Biochemist: What is the target, and where is its site?

Structural biologist: It is a putative gamma-glutamylcyclotransferase from seed plants. The site combines largely acidic loops, an exposed valine, some arginines and a partly hydrophobic helix face.

Biochemist: The target sequence is: MAIGATSLQFHNVFVYGTLMADEVVNVLLNRVPPCSPAVLQGYRRHSIRGRVYPAIVPAENNSVNGKVIRDLTDYEMDLFDEFEDVEYVRTLEEVIVLGNETQQNGSDQLKAHTYVWADANDENLYGEWNFKEWKDVHMNDFLKMCESFIADFKELRVTRRVPIYETFFEHKP

The starting minibinder is: MSEEERRMRDMERYAERYAERFAESLTPETITVDETREEFEKQLRRRLVKWMGYTEEDFEELLRRLKRLRFID

A model of the two together, with the target as the first chain:
């Protein structure tokens, strides 16, 4: 496989929870890519018992306000996949982009990946998740977890690119 | 169902999903069975305790249950 011969591909992601905070995105990606307000139809956003972050599941006649992040690299998508972990499934959807620079009607649609809760019937899902409340109460601790995650992700990525026997055992520095 | 039973069932379900992802991440240069088990437990502890906020006591109980169910081999 000729990795160096593959052209770069960029991706869009619709985010509806903690990734709506530029602070979180910046900790994870070391940049804040172009983004726009957006709406995802056919889903509802919930709180999760025992978690500070939200989930979405399919729900007729419902929508989720969030934003679309554009121009993500393959590496950045791998990072988001690992960050969302096994609790979510990445799904490609169409979102309605809200903005002044193009159409001001619902025809300004964009395909974007989004992370849907893996178990749509999970009884731990409840109520409606509130971004401002999370930002006011939980974001600082959440950012510390994000810093821990990105440090581990970089180490894990190195392990997958070299023989893993030396790095998987967490050798002392 | 009690709150403790729900928490433990949630942890078991997570561990099952994570075990599938963990197995997919291994390379043909797979380390020994003991070393693989230790790494799986390390990653599982990091995710459940450090990042998700479960207690060490809950995690130790999870490990006991996984050994009975043979998820840790």
């Amino acid at each position: 496989m000729a990795i160096g011969a593959t052209s770069l591909q960029f991706h869009n992601v619709f985010v509806y929870g903690t990734l709506m905070a530029d602070e979180v995105v910046n900790v994870l990606l070391n940049r804040v890519p172009p983004c726009s307000p957006a709406v995802l139809q056919g889903y509802r956003r919930h709180s999760i018992r025992g978690r500070v972050y939200p989930a979405i599941v399919p729900a007729e006649n419902n929508s989720v306000n969030g934003k679309v992040i554009r121009d993500l690299t393959d590496y950045e998508m791998d990072l988001f996949d690992e960050f969302e972990d096994v609790e979510y499934v990445r799904t490609l959807e169409e979102v309605i982009v809200l903005g002044n620079e193009t159409q001001q009607n619902g025809s300004d649609q964009l395909k974007a990946h989004t992370y849907v809760w893996a178990d749509a019937n999970d009884e731990n899902l409840y109520g409606e998740w509130n971004f401002k409340e999370w930002k006011d109460v939980h974001m600082n601790d959440f950012l510390k977890m994000c810093e821990s995650f990105i440090a581990d992700f970089k180490e894990l990525r190195v392990t997958r690119r070299v023989p893993i026997y030396e790095t998987f055992f967490e050798h002392k520095p | 169902m009690s709150e403790e039973e729900r928490r433990m069932r949630d942890m078991e379900r997570y561990a099952e999903r994570y075990a599938e992802r963990f197995a997919e991440s291994l390379t043909p240069e797979t380390i020994t069975v003991d070393e693989t088990r230790e790494e799986f437990e390390k990653q599982l502890r990091r995710r459940l305790v450090k990042w998700m906020g479960y207690t060490e006591e809950d995690f130790e109980e999870l490990l006991r249950r996984l050994k009975r169910l043979r998820f840790i081999d």

How should I read the outcomes?

Structural biologist: Structures and outcomes alike are computed, with no experiment behind them. Each variant is made from, and compared with, the best design so far, called the reference.

Biochemist: What do the binder replacements R17F and R46Y do?

Structural biologist: Predicted affinity is far lower. In the reference, R17 on helix 1 rests against target V86, and R46 on helix 2 forms a salt bridge with target D152. Aromatic rings remove both charges, but the variant cannot be placed reliably, and the two effects cannot be separated.

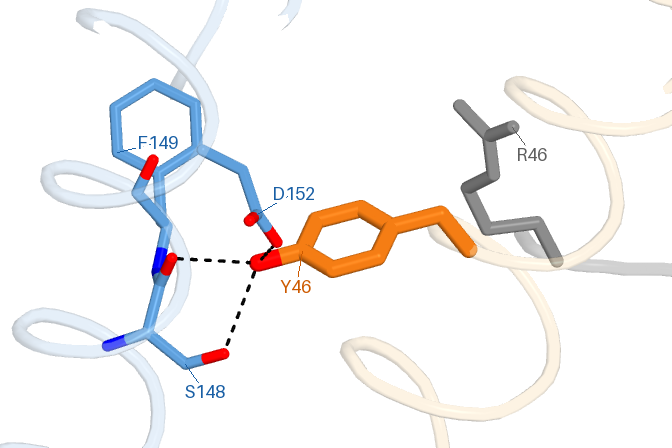
R46Y near target S148, F149 and D152, with the old side chain gray, the new one orange and target residues blue. Throughout, dashed lines are the polar contacts of just the one model drawn; the text counts only contacts that most of the models share.

Biochemist: And R46G alone?

Structural biologist: Predicted binding is reduced, with no dependable pose. Glycine has no side chain to pair with or lie against target D152, and it may also loosen the helix.

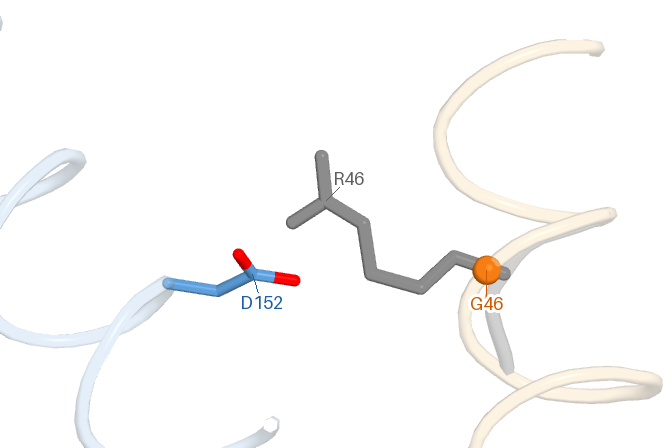
R46G beside target D152.

Biochemist: What about Y14E in helix 1?

Structural biologist: The modelled interaction gets much weaker. Y14 lies across target D85, V86 and E87 and hydrogen-bonds to D85. The new pose is uncertain, but glutamate probably sacrifices that packing while bringing negative charge to an acidic loop.

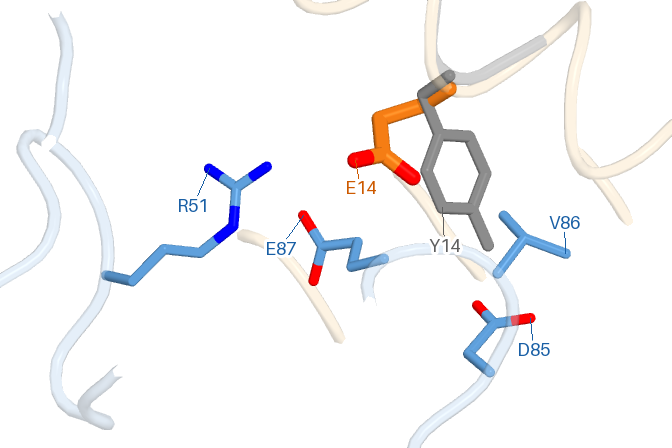
Y14E laid onto the reference pose, with target R51, D85, V86 and E87.

Biochemist: How does R47M with W51Y fare?

Structural biologist: It is inferior by the score. On helix 2, R47 forms salt bridges with target E82 and D85, while W51 sits against target M145, F149 and D152 and hydrogen-bonds to S148. Methionine cannot keep those bridges, though this variant has no reliable pose and isolates neither replacement.

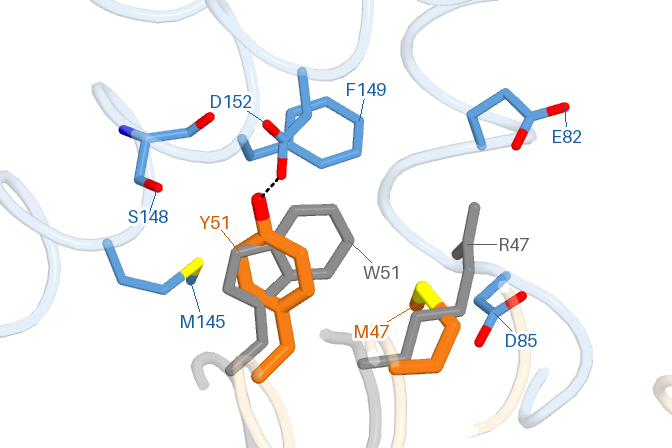
W51Y and R47M with target E82, D85, M145, S148, F149 and D152.

Biochemist: And R21E with W51P?

Structural biologist: That pair is predicted to impair binding severely, leaving no trustworthy placement. R21 on helix 1 engages both the charge and the backbone of target D85. Glutamate could repel that residue, while proline removes the large ring and may distort helix 2.

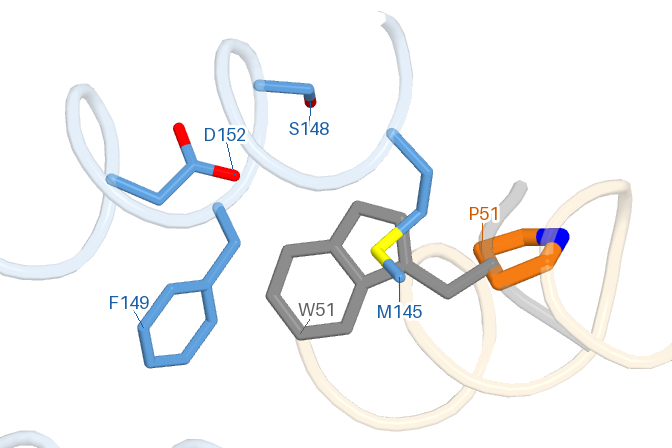
W51P laid onto the reference pose, with target M145, S148, F149 and D152.

Biochemist: What happens with R6T?

Structural biologist: Predicted affinity is lower. R6, early in helix 1, sits near the like charge of target R49. Threonine only grazes target N124, and the binder shifts, pairing its R13 with target D119. These contacts do not explain the loss.

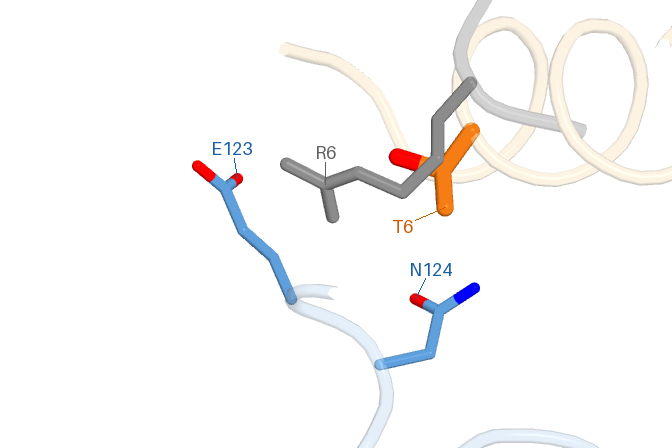
R6T near target E123 and N124.

Biochemist: What about R21K with R47L?

Structural biologist: Predicted binding is greatly reduced, and the pose is unresolved. Both arginines pair with target D85 in the reference. Lysine keeps the charge with different hydrogen-bonding geometry, and leucine drops it, so the acidic patch is probably less well matched.

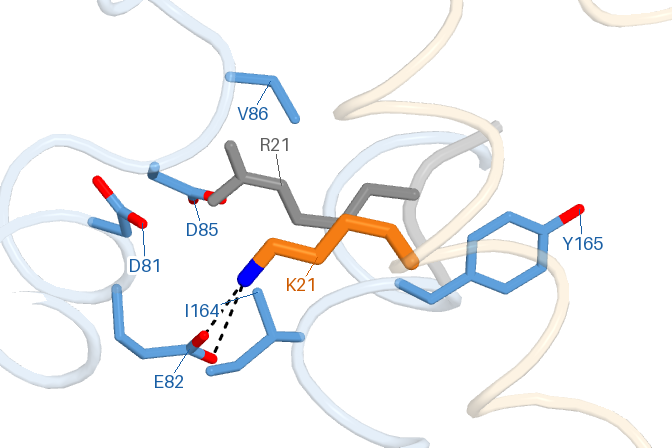
R21K with target D81, E82, D85, V86, I164 and Y165.

Biochemist: And W51Y by itself?

Structural biologist: Predicted binding is improved, and this becomes the reference. Tyrosine stays against target M145 and F149 but hydrogen-bonds to D152 instead of S148. As the binder shifts, its R47 gains a hydrogen bond to the backbone of target E82, and its R21 loses the one to target D85. This suggests that R47M was the liability in the earlier pairing.

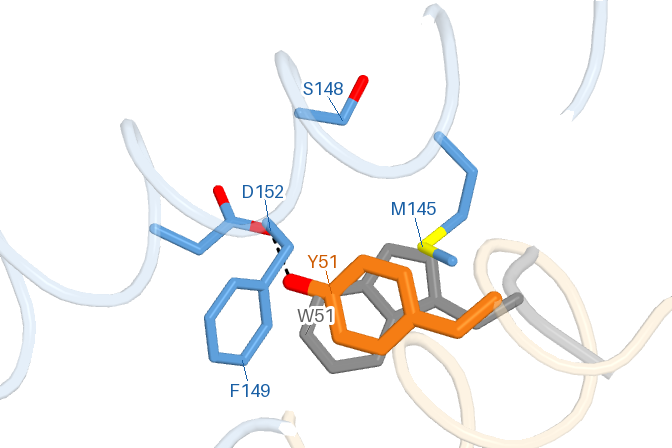
W51Y with target M145, S148, F149 and D152.

Biochemist: What does Y14L do on that background?

Structural biologist: The modelled interaction gets weaker. Leucine touches target E87 but gives up the tyrosine's contacts with D85 and V86. New packing elsewhere in the shifted binder apparently does not compensate, so a flat ring may cover this loop better.

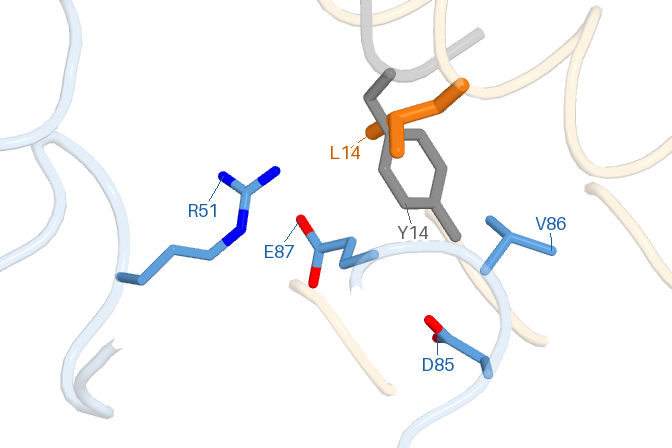
Y14L with target R51, D85, V86 and E87.

Biochemist: How about T36L and M52I, both in helix 2?

Structural biologist: Predicted affinity is higher, so both are carried forward. M52 only brushes target R51, Y53 and E87, whereas isoleucine settles against R51. Binder Y54 now also leans on that arginine, and binder R21 regains its salt bridge with target D85. Position 36 makes no lasting contact either way, but leucine may favor the helix, so neither replacement gets sole credit.

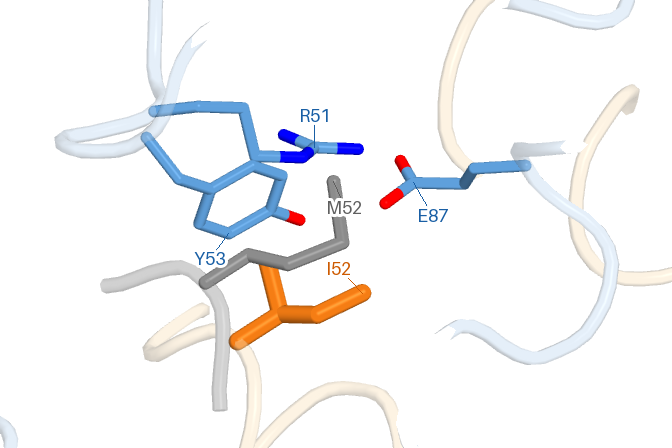
M52I with target R51, Y53 and E87.

Biochemist: And R13T with L26F?

Structural biologist: Predicted binding is essentially unchanged, and the reference stays. Threonine loses a glancing contact with target D119, while phenylalanine in the binder's loop newly reaches target R160. Binder R21 stops packing against target D85, so gains and losses may cancel.

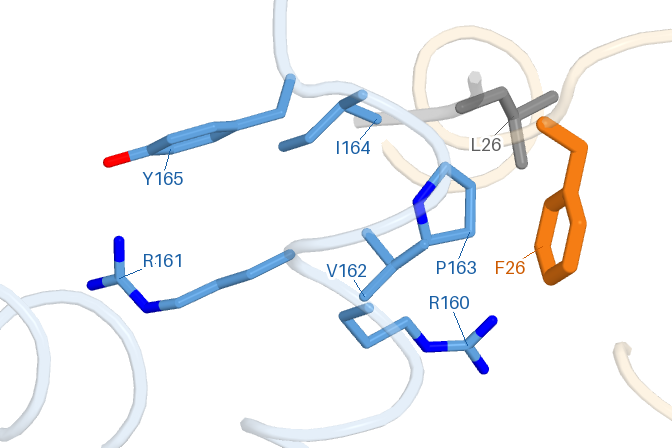
L26F beside the target stretch from R160 to Y165.

Biochemist: What of A23I with V33L?

Structural biologist: The variant is about level by the score and is not kept. Neither helical position touches the target consistently, before or after.

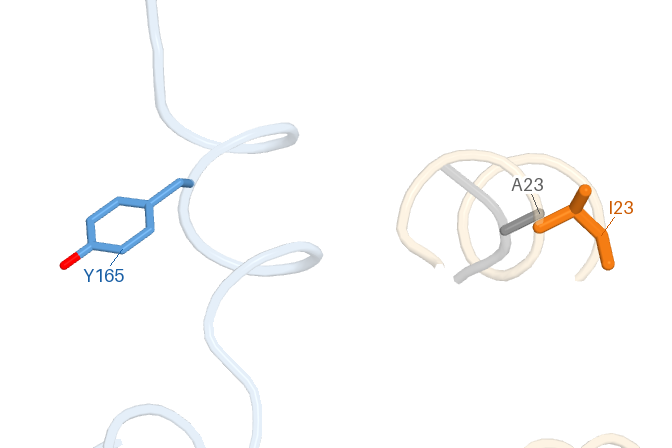
A23I near target Y165.

Biochemist: What do E29K and F40Y give?

Structural biologist: A much weaker modelled interaction. Loop residue 29 loses its faint contact with target V162, while Y40 on helix 2 meets target F168. The binder moves, losing Y18's packing against target V86 and R21's bridge to target D85, and its K50 approaches the positive target R51. That rearrangement plausibly outweighs the added contact.

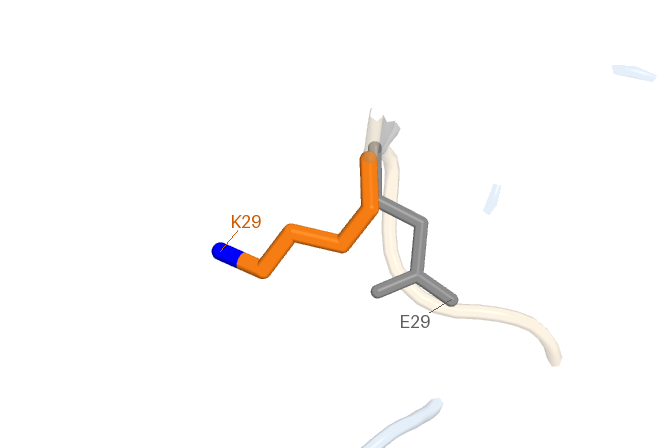
E29K, with the old binder laid onto the new pose and no target residue close enough to draw.

Biochemist: And R37N with Y54F?

Structural biologist: Predicted affinity is far lower. Position 37 has no stable target contact in either form. Loop residue Y54 hydrogen-bonds to target R51 and lies against it, whereas phenylalanine does neither, and binder R47 and K50 also lose hydrogen bonds. The hydroxyl may be an anchor, although R37N could contribute to the loss.

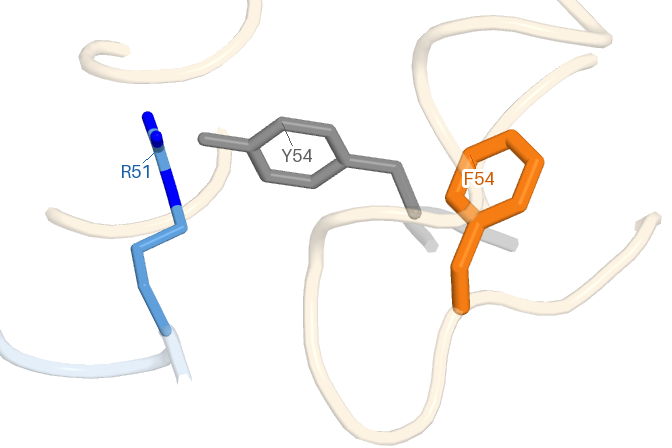
Y54F beside target R51.

Biochemist: What about Y14F with K42F?

Structural biologist: These are predicted to improve binding, giving a new reference. F14 keeps the packing against target V86 and E87 without the hydrogen bond to D85, suggesting that the ring matters more than the hydroxyl. Position 42 on helix 2 has no persistent contact before or after. In the shifted pose, binder R6 hydrogen-bonds to the backbone of target R49, though some other contacts lapse. Either replacement could drive the gain.

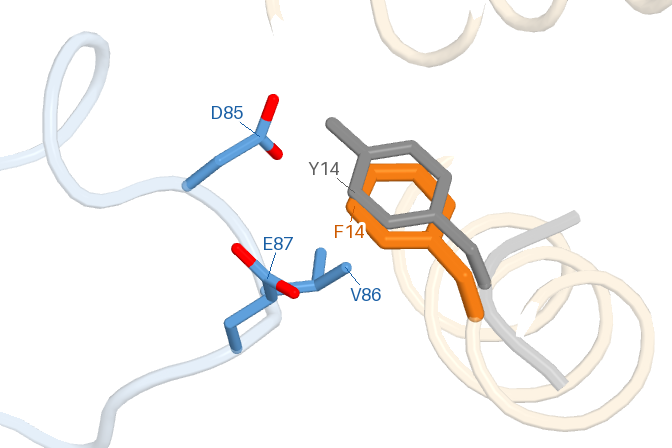
Y14F with target D85, V86 and E87.

Biochemist: And Y18R with R47T?

Structural biologist: Predicted binding is sharply reduced, with no credible pose. The variant removes both the helix 1 ring against target V86 and the charge paired with target E82 and D85, and either loss could matter.

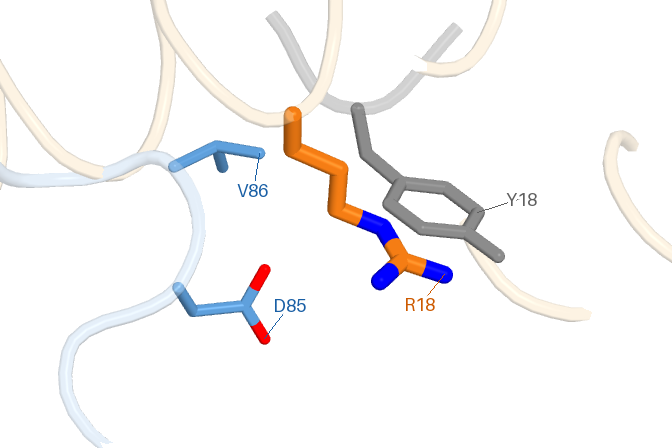
Y18R laid onto the reference pose, with target D85 and V86.

Biochemist: Which design is best overall?

Structural biologist: The one carrying Y14F, T36L, K42F, W51Y and M52I, whose predicted affinity is far higher than at the start, with a confidently modelled interface.

Its sequence is: MSEEERRMRDMERFAERYAERFAESLTPETITVDELREEFEFQLRRRLVKYIGYTEEDFEELLRRLKRLRFID

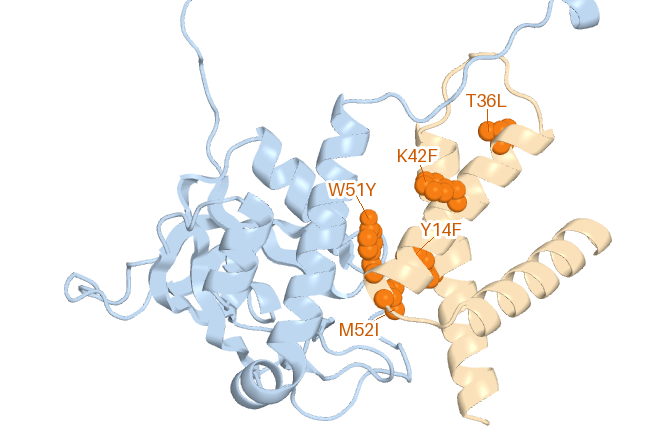
The final complex, with the target pale blue, the binder pale orange and side chains that differ from the start as orange spheres.

Biochemist: So what does this target want from a binder?

Structural biologist: On helix 1, the predictions favor aromatic rings at 14 and 18 over target V86, with arginines at 9 and 13 facing target E123, D119 and D122. Arginines at binder 21 and 47 converge on target D85, with R47 also reaching target E82. Binder Y51 suits target M145, F149 and D152, supported by binder R46 and K50. Target R51 appears best served by binder I52 and a tyrosine at 54, though that evidence comes from paired replacements.

The predictions argue against acids facing the target's D85 loop, leucine at binder 14, threonine at 6, an uncharged residue at 47, and glycine or proline on the contact face of helix 2.